# Editing a nanobody against D-ribose pyranase

The target is D-ribose pyranase from Clostridia, possibly one domain of it.

Target sequence: MIKKGILHPQLKHVLTSIGHQDFLAMVDSGYCVPLGVERVDLAFLPNIPTMLQVLDGVLDELAVEKIILAEEIHEHAPEFLEEVRKRFPEGFPIEFVPHVQLKELIKQSKAVVRTGDFGTHYGNMVLVAGCVY

Starting nanobody, numbered sequentially along the chain: QVQLVETGGGSVQAGDSLTLSCAASERVDSFSIMGWYRQVPGKEREPVAALRVVRDRTNYADSVEGRFTISRDNAKNTMYLRMSSLKPEDTAVYYCAARVSSYDRPGRFYWGQGTQVTVSS

A model of the two together, with the target as the first chain:
Amino acid sequence: MIKKGILHPQLKHVLTSIGHQDFLAMVDSGYCVPLGVERVDLAFLPNIPTMLQVLDGVLDELAVEKIILAEEIHEHAPEFLEEVRKRFPEGFPIEFVPHVQLKELIKQSKAVVRTGDFGTHYGNMVLVAGCVY
Amino acid sequence: QVQLVETGGGSVQAGDSLTLSCAASERVDSFSIMGWYRQVPGKEREPVAALRVVRDRTNYADSVEGRFTISRDNAKNTMYLRMSSLKPEDTAVYYCAARVSSYDRPGRFYWGQGTQVTVSS
């Protein structure tokens, strides 16, 4: 048994089944998760867990080659964006797309993780699974 | 704050071997990822090798696979990069990097100061 790592059974299962270049989406507590995509519900209370807490746990176990964020994050959540950047090495690929396009990418995800995030505007993200991180 | 210190860089001839060391200020098992990056002047840092601590998995950039080996000595809080069959194209500043495990703090990356490796033809 691993002494550290994700304890949530459904999320752990998702992470062990993700293949190279699959998408994993992480969304705020109010996001309408699309039908037909596996939903992993972590939201317990507002900001428990936060988006960054979930991101940190996922990055402890999943290799990620690119992250996709909404363009609107630059104006609406710059401090949150900076915290996201600190989780990745310098020069890490970050793709910004309009929020409406991000929603289409979320529909293509292996799973959508609904976090407790409350109040972060345009902080939803798609992680692209990779090999070297 | 985490400190990483690289040693072992230097000048060698093509075909030679070198081993780089990265001494960490914390135990190796407090990190989720440890790895090596390299940077040629005017270019962005690129990943070379990584060790995912939880599963003890290693990954390598295509350009170094089969020639470079990442390893660790937990008792010494040290990670190594053994570089063999060195080529002039391997000339770069090599950086040790590590991401802390996120269980009691944010999972941020930390960097060493870098060590120069120069490979002459």

All structures and binding effects described here are computed, and none is measured.

Round 1. The edits are S102->G and F109->E in the binder's CDR3. S102 hydrogen-bonds to target D56 and D60, while F109 rests on target F88 and P89 and pairs backbones with K86. In predicted binding, this is a large step backward from the incumbent, here the starting design. No reliable pose emerges. Losing a hydroxyl and putting a charge against a nonpolar patch could both contribute.

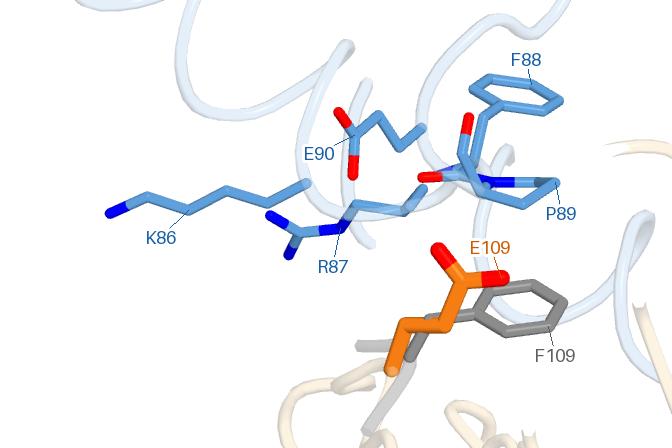
F109->E overlaid on the incumbent's pose near target F88 and P89, with the old side chain gray, the new one orange and target residues blue. Each close-up shows one of several predicted models, with close polar atoms joined by dashes; only those that persist from model to model count as bonds in the text.

Round 2. R52->N in CDR2 comes with Y103->L in CDR3. R52 hydrogen-bonds to the target backbone at L59 and Y133 and lies against A63 and Y133; Y103 only grazes target K4. My read is a probable loss in predicted affinity. The model cannot place the variant confidently. Asparagine is likely too short to span arginine's partners.

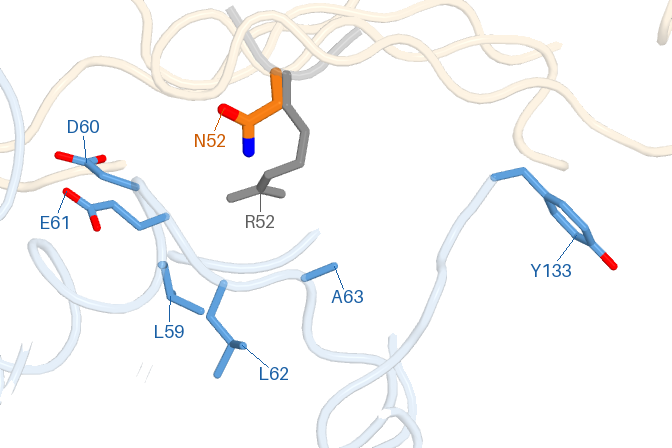
R52->N with target L59, A63 and Y133.

Round 3. The edits are N59->D in CDR2 and R108->S in CDR3. N59 hydrogen-bonds to the target's C131 backbone and touches V132; R108 forms a salt bridge with target E83, near the like charges of K86 and R87. We'd expect weaker binding than the incumbent's. The pose is uncertain, but aspartate lacks asparagine's donor group and serine cannot form a salt bridge, so either may be responsible.

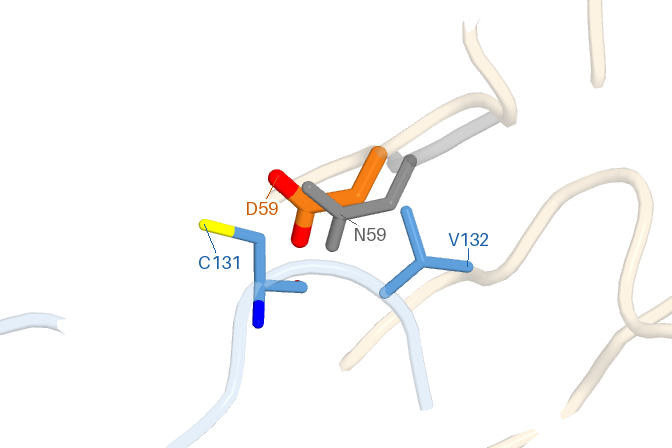
N59->D with target C131 and V132.

Round 4. R99->I and S102->I both fall in CDR3. R99 lies on target L59 and pairs with D60, which also hydrogen-bonds to S102. Predicted binding drops sharply, with no dependable pose. Isoleucines probably leave the target's acidic helix without the polar partners it needs.

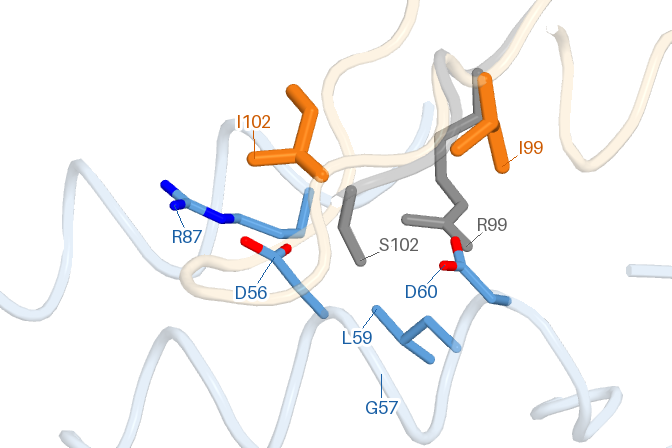
R99->I and S102->I overlaid on the incumbent's pose near target D56, L59 and D60.

Round 5. S30->D in CDR1 accompanies R55->V in CDR2. S30 brushes target K4, and R55 sits near the like charge of target K12. The variant is predicted to outperform the incumbent, and replaces it. D30 still only brushes K4, but V55 settles against target E61. Binder R52 also reaches E61 and V54 meets K4, while Y37 loses target Y133. Relief of charge repulsion is a plausible reason, though neither edit is tested alone.

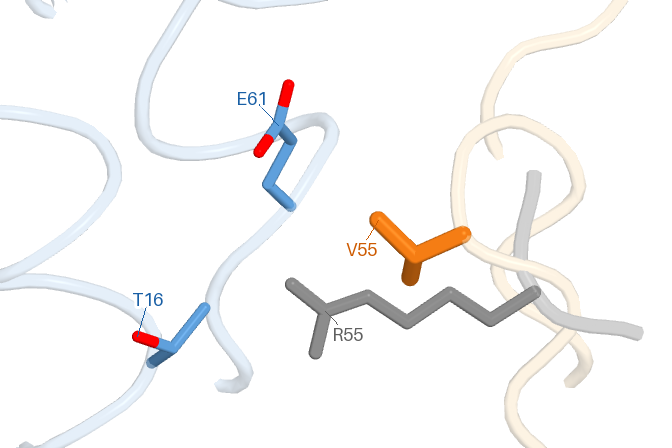
R55->V with target T16 and E61.

Round 6. CDR3 takes R99->K, Y103->G, G107->F and F109->W. In the incumbent, R99 bridges target D56 and D60 and hydrogen-bonds to the D56 and R87 backbones. Y103 skims target Q53, G107's backbone bonds to D56, and F109 covers F88, P89 and Y133. Modelled binding is badly compromised. K99 hardly engages, G103 makes no contact, F107 leans on D56 and R87 without the hydrogen bond, and W109 keeps F88 and P89. Lysine probably cannot reproduce arginine's branched network, though the other edits confound this.

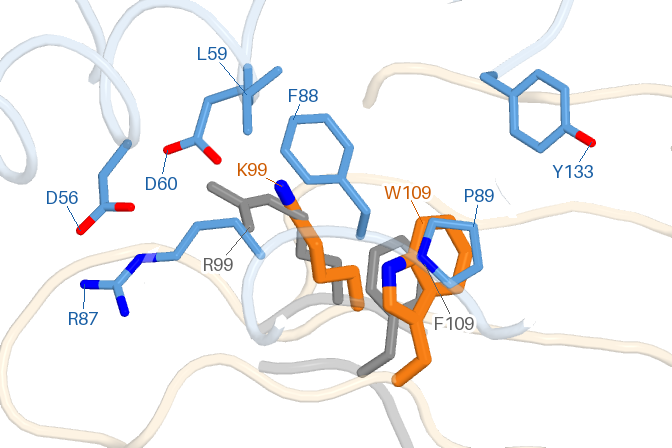
R99->K and F109->W with target D56, D60, R87, F88 and P89.

Round 7. The edits are D30->Q in CDR1 and R105->N in CDR3, where the old residues only graze target K4 and D56, respectively. In predicted binding, this is a step backward. Neither new residue holds a contact, and binder R52 loses its bond to target L59, and R108 its bridge to E83. The original charges may attract their opposites from a distance, but their slight contacts explain little.

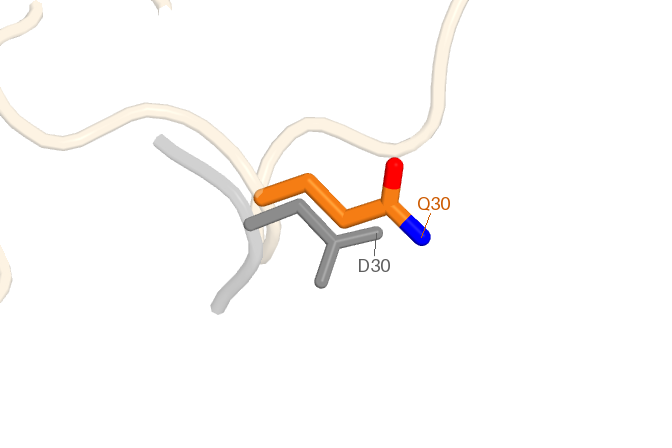
D30->Q, with no target residue near enough to draw.

Round 8. D104->L and F109->W alter CDR3. D104 has no lasting contact, and F109 lies on target F88, P89 and Y133. My read is a probable gain in predicted affinity, and both edits carry forward. L104 remains free of the target. W109 keeps F88 and P89 and adds a hydrogen bond to the R87 backbone. An indole suits a nonpolar patch beside a carbonyl, although removing a negative charge near an acidic surface may also help.

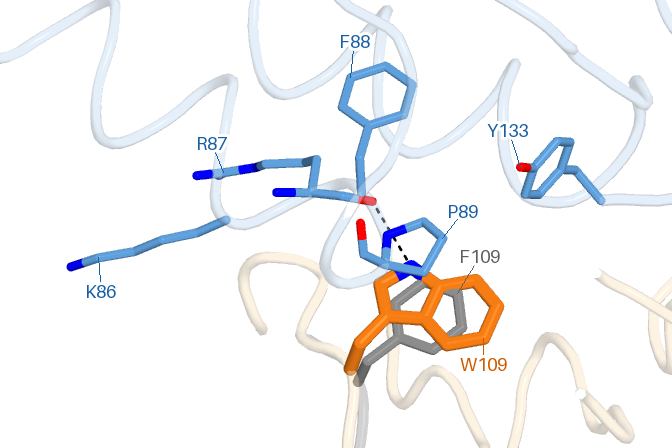
F109->W with target R87, F88, P89 and Y133.

Round 9. I33->L in CDR1 joins R52->G in CDR2. I33 barely reaches target L59; R52 bonds to the backbones of L59, L62, V132 and Y133 and lies along E61 to A63. Binding is expected to be weaker than the incumbent's. G52 touches nothing steadily. L33 gains target Y133 and binder V54 gains D60, apparently too little to replace an arginine that ties two target segments together.

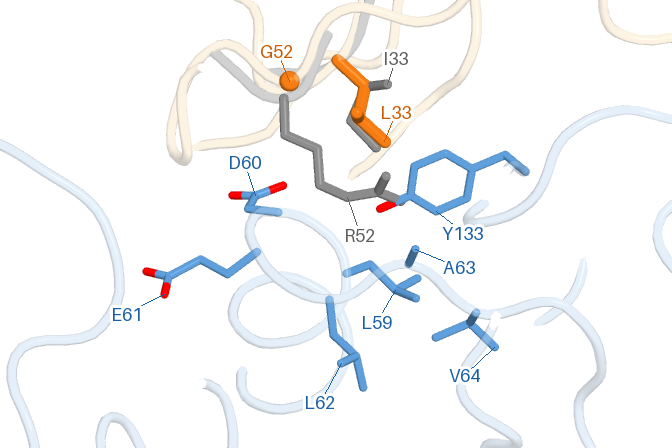
R52->G and I33->L with target L59, L62, A63 and Y133.

Round 10. The edits are A50->G in CDR2 and R99->K, R108->K and W109->Y in CDR3. A50 skims target V132, R99 bridges D56 and D60, R108 bridges E83, and W109 bonds to R87. Computed binding falls steeply. G50 loses contact, both lysines lose the salt bridges, and Y109 packs without the hydrogen bond. Binder S102 takes over from S101 at target D60. Positive charge alone seems insufficient at 99 and 108.

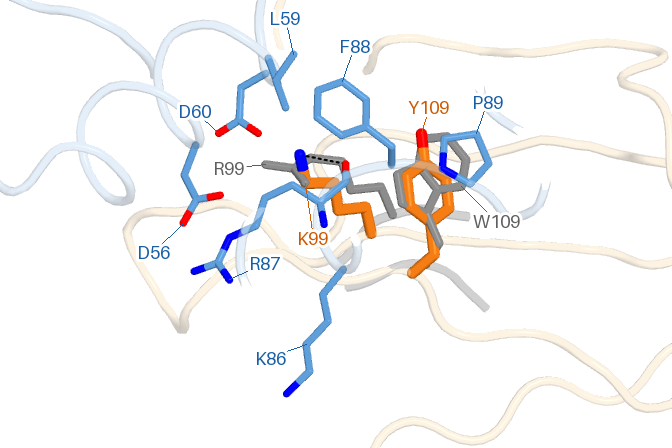
W109->Y and R99->K with target D56, D60, R87, F88 and P89.

Round 11. S32->T in CDR1 is paired with R108->E. S32 hydrogen-bonds to target D60, and R108 pairs with E83 while resting on K86. The variant is predicted to underperform the incumbent by a wide margin. T32 preserves the D60 contacts, whereas E108 only brushes K86. The charge reversal is the likelier cause, suggesting that the E83 bridge outweighs any repulsion from target K86 and R87.

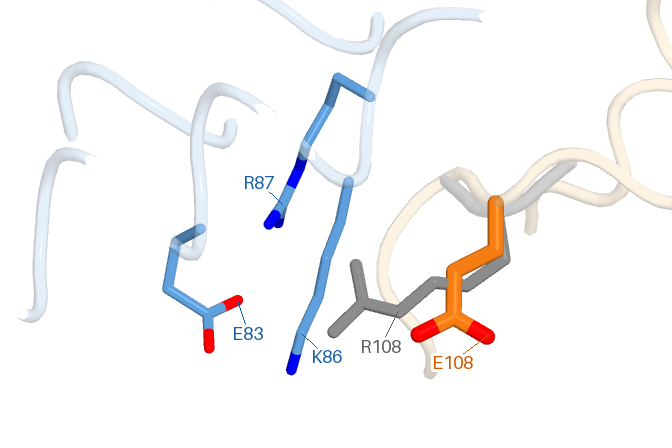
R108->E with target E83, K86 and R87.

Round 12. This round combines S32->T, V55->I, Y103->D and W109->Y. S32 bonds to target D60, V55 touches E61, Y103 has no stable partner, and W109 engages R87, F88 and P89. Binding would probably be severely compromised in the model. No trustworthy pose remains to show why. Losing the indole and adding an aspartate near the acidic helix are both candidates.

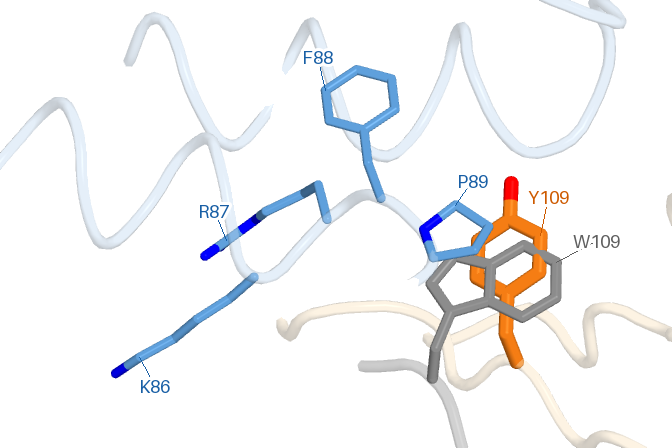
W109->Y with target K86, R87, F88 and P89.

Round 13. A50->S accompanies R99->Q. A50 has only a glancing contact with target V132, while R99 engages D56, L59, D60 and R87. In predicted binding, this is a major step backward, and the pose is unresolved. Glutamine can donate hydrogen bonds but has no charge to offer the aspartates, which probably matters more than the edit at 50.

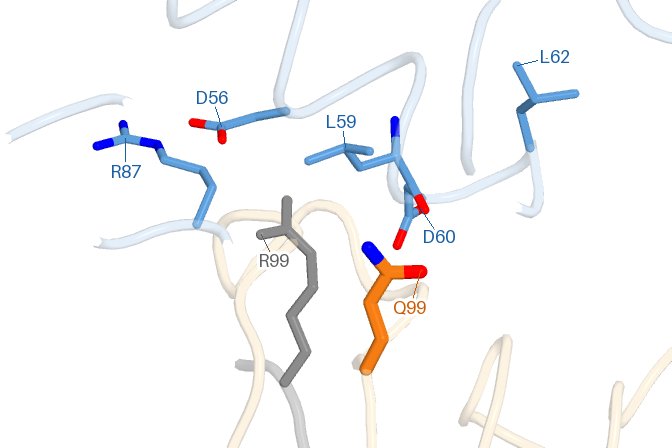
R99->Q with target D56, L59, D60 and R87.

Round 14. The edits are S32->G and V55->Q, replacing a hydrogen-bond partner of target D60 and a side chain resting on E61. My read is a probable loss in predicted affinity. Q55 keeps the E61 contact and bonds to its backbone, but G32 scarcely reaches D60, and binder R52 and Y37 lose contacts. The new bond apparently cannot offset the missing hydroxyl and looser fit.

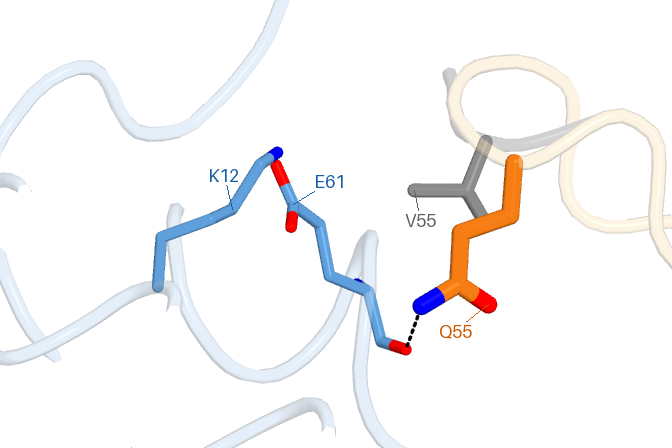
V55->Q with target K12 and E61.

Round 15. V55->R and W109->F restore two starting residues. V55 sits on target E61, and W109 bonds to R87 beside F88 and P89. We'd expect much weaker binding than the incumbent's. R55 finds no steady partner, and F109 packs without the hydrogen bond. Binder R99 also loses its bond to R87, and S101 its bond to D60. This supports a role for V55, W109 or both in the earlier gains.

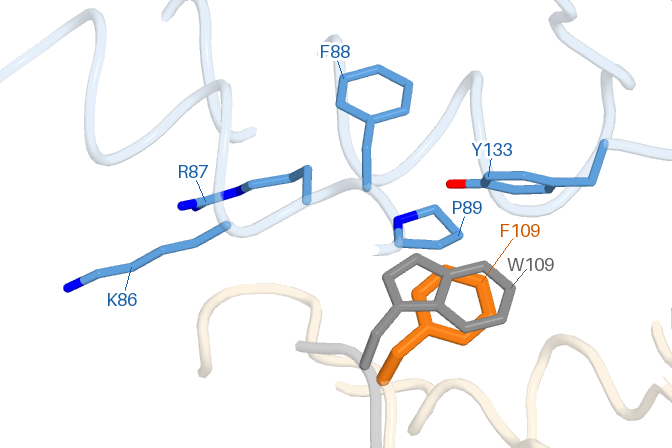
W109->F with target R87, F88, P89 and Y133.

Round 16. CDR1 takes D29->E, F31->L and S32->T, and CDR2 takes V53->L. D29 grazes target K4, S32 bonds to D60, and F31 and V53 have no persistent contacts. Predicted binding rises, making this the incumbent. T32 keeps D60, L31 brushes K4, and E29 and L53 hold no contact, while binder R52 loses its bond to target L62. The contacts do not explain the gain; a shift in loop shape is one possibility.

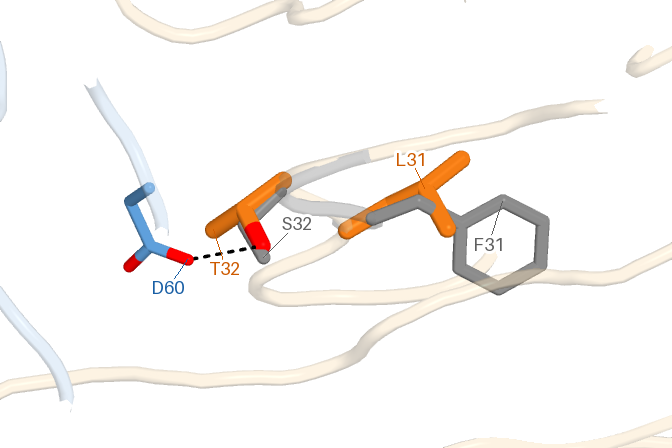
S32->T and F31->L with target D60.

Round 17. The edits are N59->Y, R99->V, P106->S and G107->W. N59 bonds to target C131, R99 bridges D56 and D60, P106 skims D56 and R87, and G107's backbone bonds to D56. The variant is predicted to fall far short of the incumbent and has no convincing pose. Valine removes the salt bridges, and the large aromatics may crowd close backbone contacts.

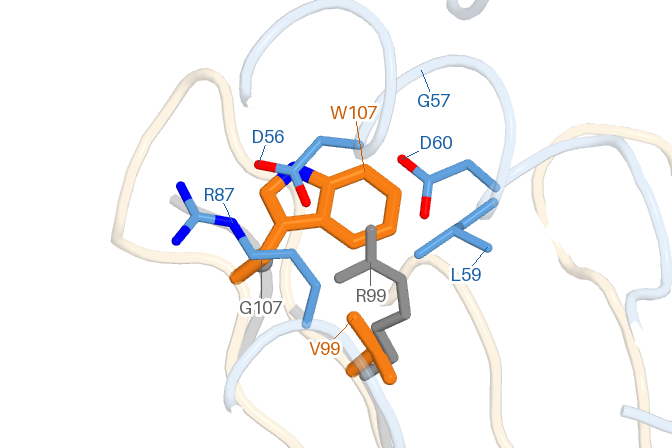
G107->W and R99->V overlaid on the incumbent's pose near target D56, D60 and R87.

Round 18. R105->Y and R108->K replace CDR3 arginines that graze target D56 and bridge E83, respectively. Modelled binding would probably suffer greatly. Y105 makes no stable contact, and K108 only brushes K86. As in round 10, lysine misses E83, perhaps for lack of reach, though losing the charge at 105 may add to the cost.

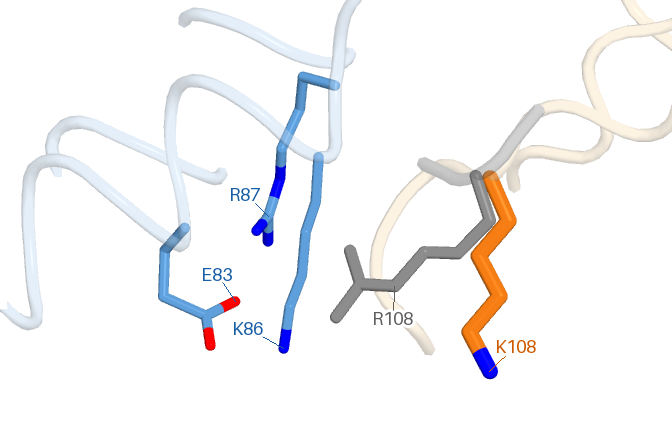
R108->K with target E83, K86 and R87.

The best design comes from round 16 and carries D29->E, S30->D, F31->L, S32->T, V53->L, R55->V, D104->L and F109->W. Its interface is modelled confidently, and its predicted binding is far better than the start's.

Final sequence: QVQLVETGGGSVQAGDSLTLSCAASERVEDLTIMGWYRQVPGKEREPVAALRLVVDRTNYADSVEGRFTISRDNAKNTMYLRMSSLKPEDTAVYYCAARVSSYLRPGRWYWGQGTQVTVSS

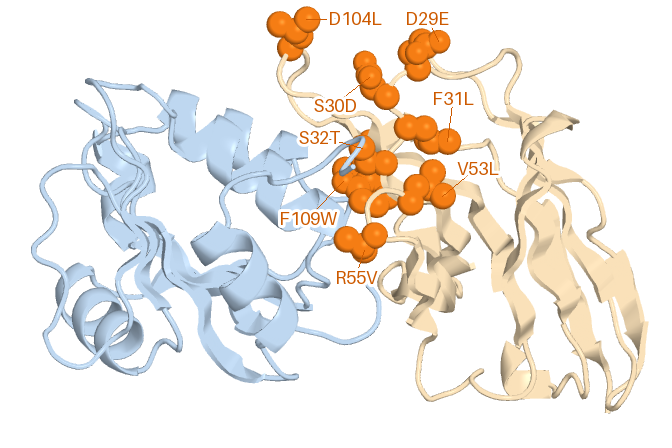
The final complex, with the target pale blue, the binder pale orange and side chains that differ from the start as orange spheres.

The predictions favor a binder that meets the target's acidic helices with arginines and hydroxyls, though edits always came in groups and individual credit is inferred. Target D56 and D60 want arginine at binder 99, with serine or threonine at 32 and S101 bonding to D60, and glycine at 107 bringing its backbone to D56. Target E83 wants arginine at 108.

Binder R52 spans target D60 to A63 and Y133, N59 bonds to the C131 backbone, and a small nonpolar valine at 55 suits the edge by E61. Tryptophan at 109 covers target F88 and P89 while bonding to R87. Framework Y37, P47 and W111 add packing around target P89, V132 and Y133, and R45 pairs with E90, although none of these was varied.

The predictions argue against replacing R52, R99 or R108, even with lysine at the latter two. They also disfavor glycine at 32, bulk at 107, an acid at 109 and a positive charge at 55 near target K12.